Designing a nanobody against a nematode C-type lectin domain

The target was a C-type lectin domain-containing protein from Panagrolaimus davidi, possibly represented here by just one domain.

Target sequence: MTCDYARKLCSNLSSTLTSIHSAKENIFIAGISLSNEYNATAYTAIGLIGEKNTWKWLDGTAYNFTNMYYWDDQIGTPKDGFCAYMRTQAQDIYLSTWFKHEVNFRGFKQAVCKMNANL

Starting nanobody: QVQLVESGGGLVQAGGSLRLSCAASGFTFRILSMAWYRQAPGKEREWVAAIQRETGKTRYADSVKGRFTISRDNAKNTVYLQMNSLKPEDTAVYYCNVEEGDYLGRSYHYWGQGTQVTVSA

The predicted pose of the binder on its target:
């Protein structure tokens, strides 16, 4: 599944790909998304996209927390055509860490949707 | 061309120690993590320990906690496994795994050829 497919999947369920605003919330999302498939890297789509050199939550909430992996000063920086995924394999040394991926990558198998809240 | 060279395996008596090394070379991008796996005869390959290259954060399988220590030398792109208090159950071929990540967010896993560890009773 791609980032665009995961976004559409949540939209079709009257939901949005989840945002994450604290370390506690990050651990919770990782916990409900855990894969126990041994020797398999698992990626879980979350609602973070790169737009105009900023990271932005699809649900419109503030980008006030990050667990993004950074390589040097340039890696993990937001860019158009990229989204973020959380690694959610139980034995993964990067469990719960977010990684930047191009939007056309098809290697991801699950997504976390958050029900739209009426304000 | 990425190459992984494991060394340090051998025959040891129960209660003994061995130190495994794996030197990585020829990668194009950045190493994200380094790990050790093992495979005993007639069993599936299992994860043993892993280390994050940048931070040095480690994780261990429950079966080796307190006995094995993973470490790395970033200047040499080398990962180590110090194995203490070895048991016959630790007998296996030990494989190095290195994860390389590119700038598009793709990751690539490389495997060594393995080094035999044999623990006699």
């Amino acid at each position: 599944m791609t980032c665009d497919y995961a976004r559409k999947l949540c939209s079709n369920l009257s939901s949005t790909l989840t945002s994450i605003h604290s370390a506690k919330e990050n651990i919770f999302i990782a916990g409900i998304s855990l894969s126990n498939e041994y020797n398999a890297t698992a990626y879980t789509a979350i609602g973070l996209i790169g737009e105009k050199n900023t990271w932005k939550w699809l649900d419109g909430t503030a980008y006030n927390f990050t667990n993004m992996y950074y390589w040097d000063d340039q890696i993990g920086t937001p860019k158009d055509g990229f989204c973020a995924y959380m690694r959610t394999q139980a034995q993964d040394i990067y469990l719960s860490t977010w990684f930047k991926h191009e939007v056309n990558f098809r290697g991801f198998k699950q997504a976390v949707c958050k029900m739209n809240a009426n304000l | 061309q990425v190459q992984l060279v494991e060394s340090g395996g051998g025959l040891v008596q129960a209660g003994g120690s061995l130190r495994l090394s794996c030197a990585a070379s020829g990668f194009t991008f950045r190493i994200l993590s380094m790990a050790w796996y093992r495979q005993a005869p007639g069993k599936e390959r299992e994860w043993v320990a892993a280390i994050q290259r940048e931070t040095g954060k480690t994780r261990y399988a429950d079966s080796v906690k307190g006995r094995f220590t993973i470490s790395r030398d970033n200047a040499k792109n080398t990962v180590y496994l110090q194995m203490n208090s070895l048991k016959p159950e630790d007998t296996a071929v030990y494989y190095c795994n290195v994860e390389e990540g590119d700038y598009l967010g793709r990751s690539y896993h490389y495997w060594g050829q393995g080094t035999q560890v044999t623990v006699s009773a």

The target's site combined strands bearing Y43, R87, H101 and E102 with loops rich in aromatic and aliphatic residues, including Y69, W71, I93 and Y94. The nanobody's first and second binding loops, CDR1 and CDR2, met those loops, while CDR3 reached the strands. All structures and outcomes here were computed, and none was checked by experiment. A script chose each trial's mutations and applied them to the incumbent, the best design so far.

Trial 1 was S33A+L104D. S33 in CDR1 grazed target I93 and Y94, while L104 in CDR3 rested on target F82 and paired backbones with E102. Computed scoring placed the variant level with the incumbent, which stayed. D104 formed a salt bridge with target K79 but approached the like-charged E102, so attraction and repulsion may have cancelled.

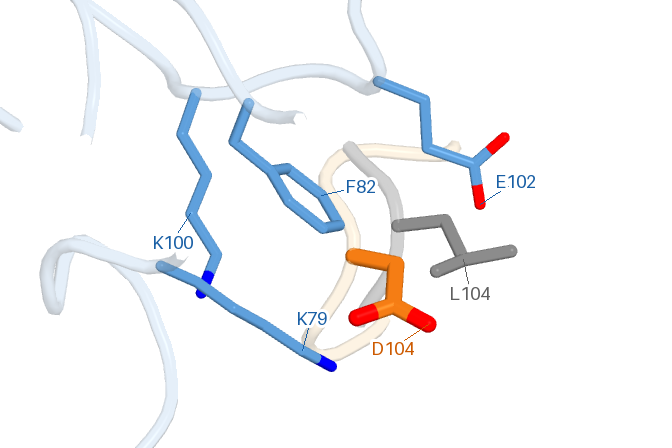
L104D beside target K79, F82 and E102, with the old side chain gray, the new one orange and target residues blue. Only one of the repeated predictions is pictured each time, with dashes for its possible hydrogen bonds; the text goes by what most predictions agree on, which may be fewer bonds.

Trial 2 was Q52A+R106Y. Q52 in CDR2 touched target I93 and Y94 and hydrogen-bonded to the I93 backbone; R106 in CDR3 formed a salt bridge with target E102. The prediction was an improvement, and both mutations were carried forward. A52 retained the Y94 contact, while Y106 lay against target H101, E102 and F105, hydrogen-bonding to E102 and, through its backbone, H101. Broad ring contact plausibly outweighed the lost charge pair, although neither mutation was tested alone.

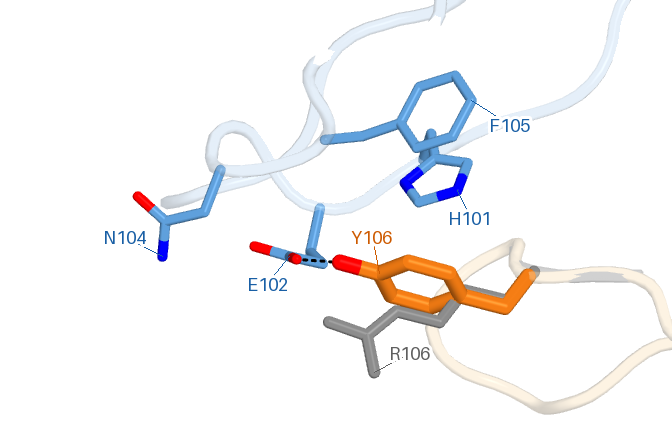
R106Y beside target H101, E102 and F105.

Trial 3, E54V+T58L, changed CDR2, where E54 skimmed target Y69 and W71, and T58 skimmed target I93. The variant was modelled as equivalent to the incumbent and was not kept. V54 settled against W71 while L58 remained peripheral, apparently adding too little to matter.

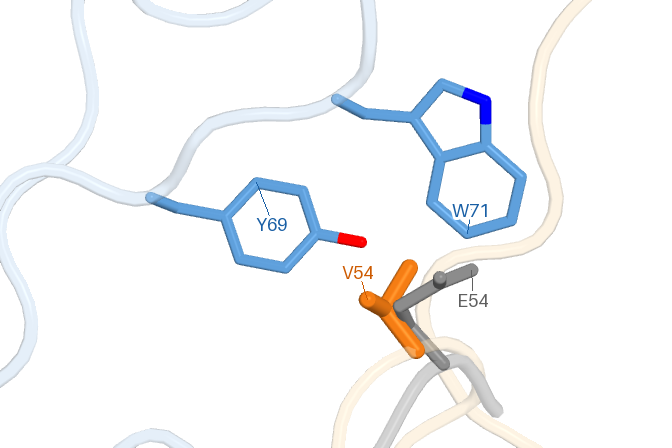
E54V beside target Y69 and W71.

Trial 4, Y103W, enlarged a CDR3 ring lying against target Q74 and I75. The prediction put it level with the incumbent, which stood. Tryptophan touched the same residues, suggesting that its extra surface found no use.

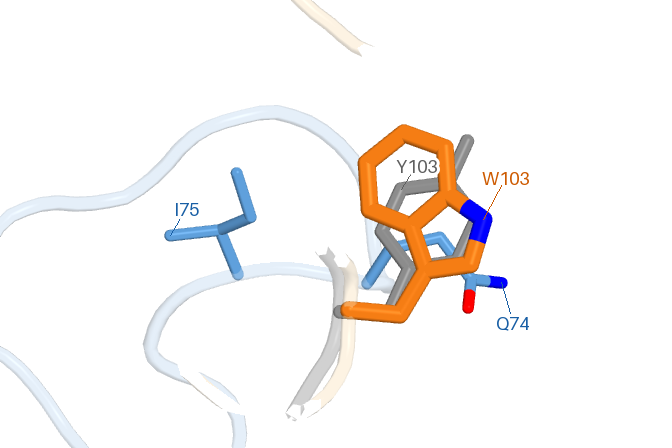
Y103W beside target Q74 and I75.

Trial 5 was Y106R+S107K. Y106 covered target H101, E102 and F105, and S107 brushed target Y43 and R87. The predicted result was a large setback. No reliable pose emerged, so explanations such as the missing ring or repulsion between lysine and R87 remain conjecture.

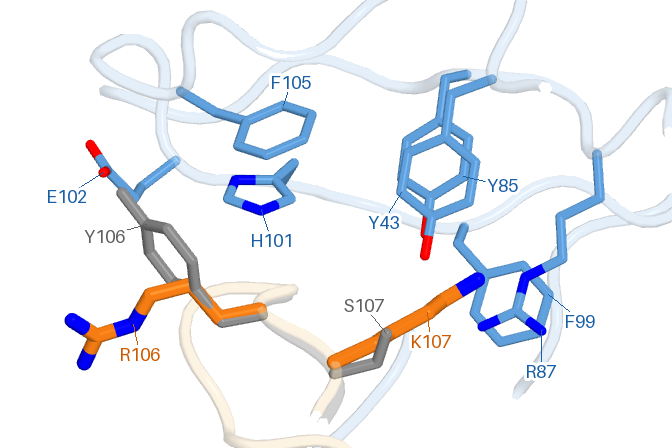
Y106R+S107K laid onto the earlier design's pose, with target Y43, R87, H101 and E102.

Trial 6, Y103S+Y106R, removed the rings facing target Q74 and I75 and the patch around target H101. The variant behaved in the model as a compromised binder. Both replacements made only glancing contact, and R106 did not recover its original salt bridge. Lost aromatic packing was the likely cost.

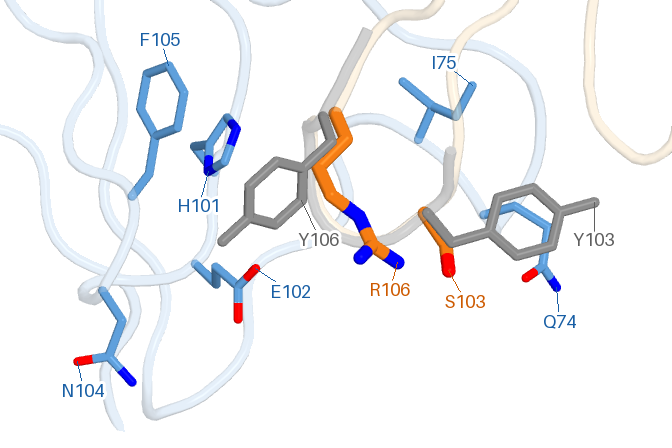
Y103S+Y106R beside target Q74, I75, H101 and E102.

Trial 7 was A52L+Y106R. A52 touched target Y94, and Y106 lay across the target's H101 patch. Computed scoring placed the pair far below the incumbent, with no dependable pose to inspect. Since R106 had allowed a pose in trial 6, L52 may have contributed, but no contacts showed how.

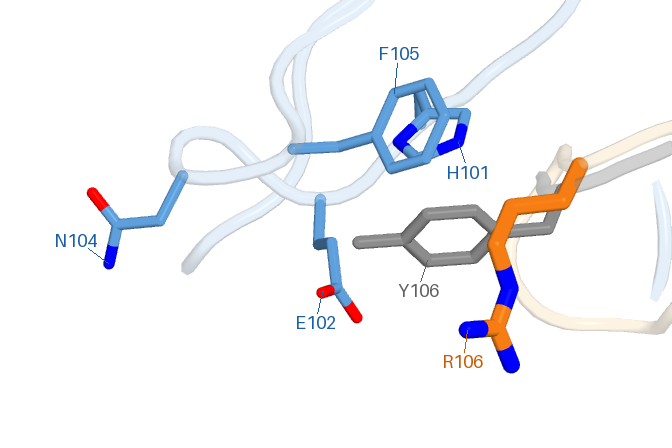
Y106R beside target H101, E102 and F105.

Trial 8, T58Q+Y106M, replaced the threonine near target I93 and the tyrosine hydrogen-bonded to target E102. The computed outcome was a large setback. Q58 stayed marginal, while M106 touched target H101 and F105 but lost the tyrosine's hydrogen bonds. Hydrophobic contact alone seemed insufficient there.

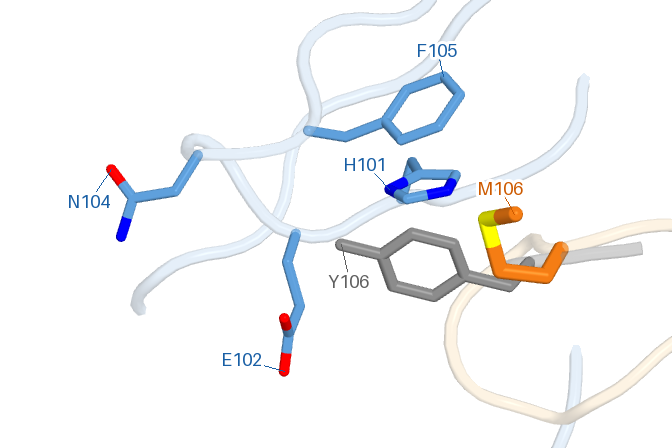
Y106M beside target H101, E102 and F105.

Trial 9 was G105N+Y106F. Both original residues hydrogen-bonded to target H101 through their backbones, and Y106 also engaged target E102 and F105. The variant was predicted to be a severely compromised binder. Both replacements touched H101, but F106 lost E102 and F105, and binder L104 lost its backbone pairing with E102. Either the missing hydroxyl or the loss of glycine's flexibility could have unsettled the loop.

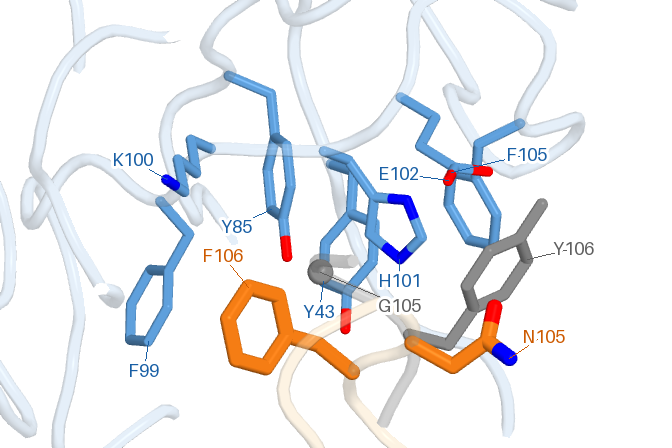
G105N+Y106F beside target H101, E102 and F105.

Trial 10 was L104D+Y106G. L104 leaned on target F82 and E102, with Y106 on the neighboring H101 patch. Modelling ranked the variant below the incumbent. D104 again sat near target K79 and E102, while G106 scarcely reached H101. Since aspartate had been tolerated in trial 1, removing the ring was the likelier cause.

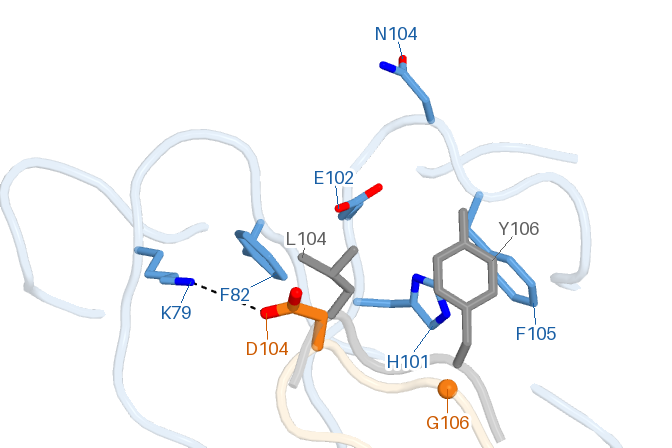
L104D+Y106G beside target K79, F82, H101 and E102.

Trial 11 was R30M+L32K+T58V+L104F. In CDR1, R30 touched target W71 and paired with D72, while L32 lay against target Y69 and Y94. T58 grazed target I93, and L104 met target F82 and E102. Together the mutations gave a predicted setback. M30 lost the salt bridge, K32 approached the positive target R87, V58 stayed peripheral and F104 left F82. Poorer charge matching may explain part of the decline.

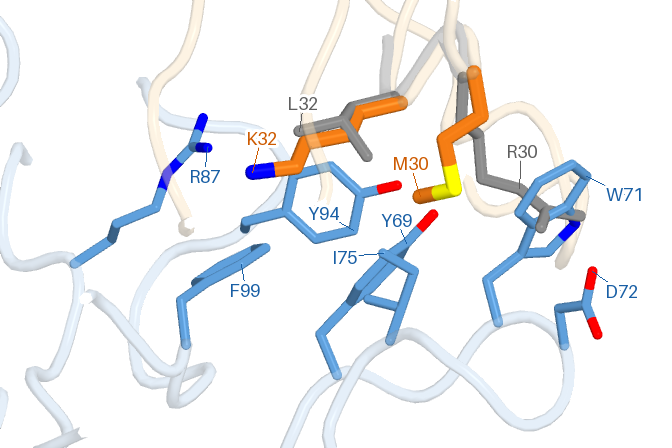
R30M+L32K beside target Y69, W71, D72 and R87.

Trial 12, R30Y+E99I, replaced the salt-bridge partners of target D72 and R87, in CDR1 and CDR3 respectively. The variant was modelled as a much weaker binder and could not be placed with confidence. Losing those charge pairs is a plausible reason, though their separate roles were unresolved.

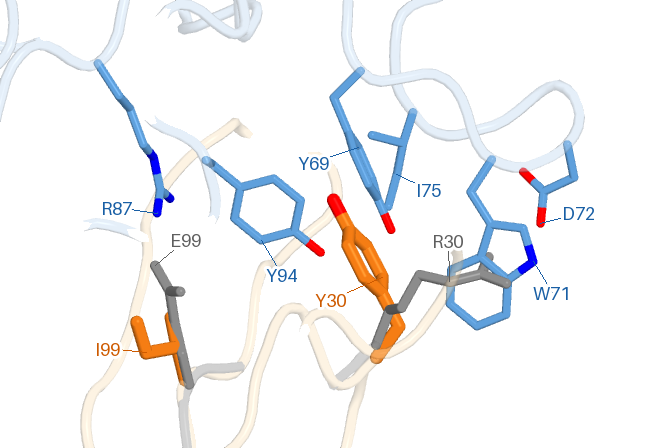
R30Y+E99I laid onto the earlier design's pose, with target W71, D72 and R87.

Trial 13 was I31V+S33A+E54D+L104D. I31 in CDR1 had no stable target contact, S33 and E54 only skimmed the target's loops, and L104 rested on target F82 and E102. Computed scoring placed the variant above the incumbent, and all four mutations were kept. V31 and A33 added no contacts. The shorter D54 hydrogen-bonded to target Y69, D104 preserved the backbone bonds to target H101 and E102, and binder Y103 regained target W71. Better seating of the loops may have helped, but no single mutation can be credited.

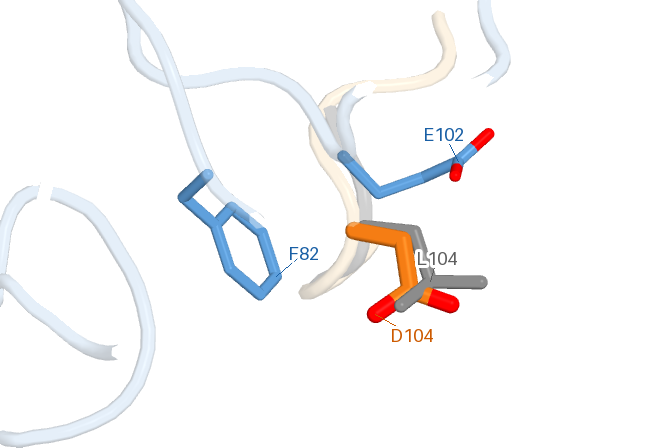
L104D beside target F82 and E102.

Trial 14, S107L, altered the CDR3 serine that lightly touched target Y43 and R87. The prediction was an improvement, making this the incumbent. L107 settled against Y43, and binder framework residue R45 gained a backbone hydrogen bond to target N39. Leucine probably covered aromatic surface that the small, polar serine had left exposed.

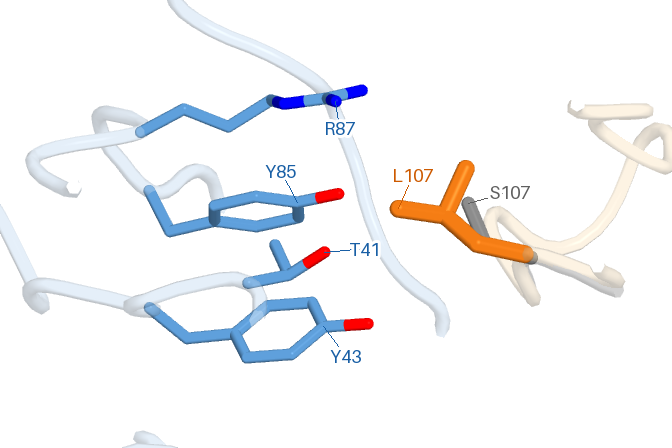
S107L beside target Y43, Y85 and R87.

Trial 15 was I51M+D54I+D104Q+Y106S. I51 in CDR2 grazed target I93, D54 bonded to target Y69, and D104 and Y106 held the target strand at H101 and E102. The variant behaved in the model as a badly compromised binder. M51 stayed marginal and Q104 kept the backbone bonds, but I54 traded Y69 for target W71, and S106 bonded only to H101. Losing the ring and the Y69 hydrogen bond probably both mattered.

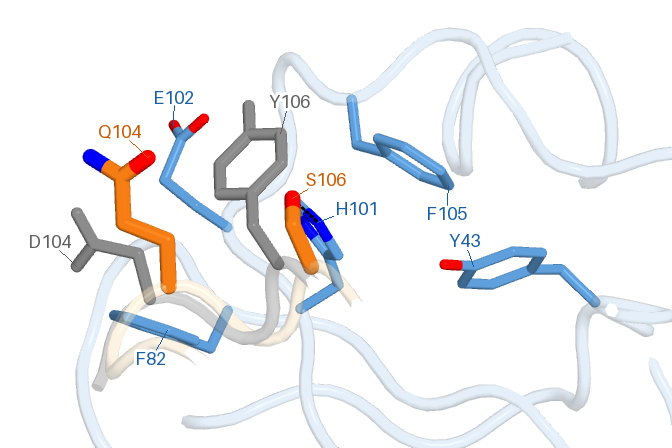
D104Q+Y106S beside target F82, H101, E102 and F105.

Trial 16, K57W, replaced a CDR2 lysine resting against target I93. The prediction placed it level with the incumbent, which remained. Tryptophan hardly reached I93, suggesting that this contact contributed little.

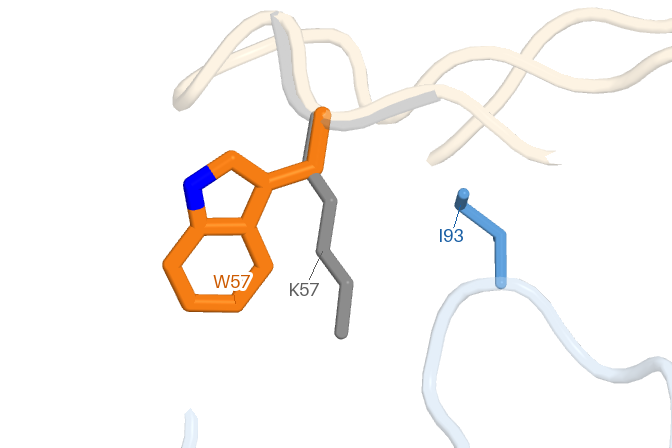
K57W beside target I93.

Trial 17, A52R, lengthened a side chain that by then only brushed target I93 and Y94. The computed change was neutral, and it was not adopted. R52 pressed against both residues, but binder D54 lost its hold on target Y69, perhaps offsetting the gain.

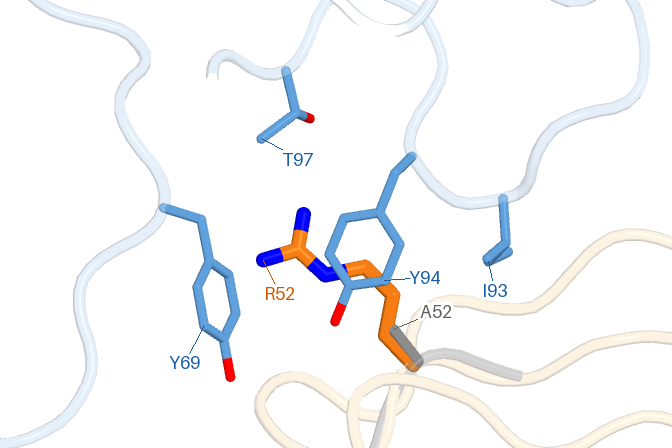
A52R beside target Y69, I93 and Y94.

The best design came from trial 14 and carried I31V+S33A+Q52A+E54D+L104D+R106Y+S107L. It was predicted to be far better than the start, with a confidently modelled interface.

Final nanobody: QVQLVESGGGLVQAGGSLRLSCAASGFTFRVLAMAWYRQAPGKEREWVAAIARDTGKTRYADSVKGRFTISRDNAKNTVYLQMNSLKPEDTAVYYCNVEEGDYDGYLYHYWGQGTQVTVSA

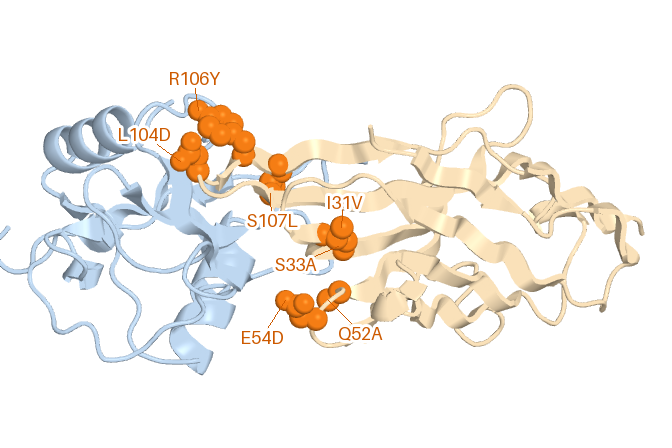
The final complex, with the target pale blue, the binder pale orange and side chains that differ from the start as orange spheres.

The predictions favor a binder whose CDR3 hugs the target strand at H101 and E102. Binder positions 104 and 105 supplied backbone hydrogen bonds, tyrosine at 106 offered both a ring and a hydroxyl, and leucine at 107, the only gain traced to a single mutation, covered target Y43. Around them, the favored design set an aromatic residue at 103 against target Q74 and I75, an acid at 99 against target R87, leucine at 32 against target Y69 and Y94, and aspartate at 54 against Y69. Binder R30 lay on target W71, while binder W47 and R59, never varied, met target Y38, Q91 and I93.

Extra bulk at binder positions 52, 57, 58 and 103 brought no predicted benefit. Although the evidence comes from combined mutations, the predictions argue against placing positive charge near target R87, replacing binder R30 and E99 together and, most consistently, giving up the binder's tyrosine at 106.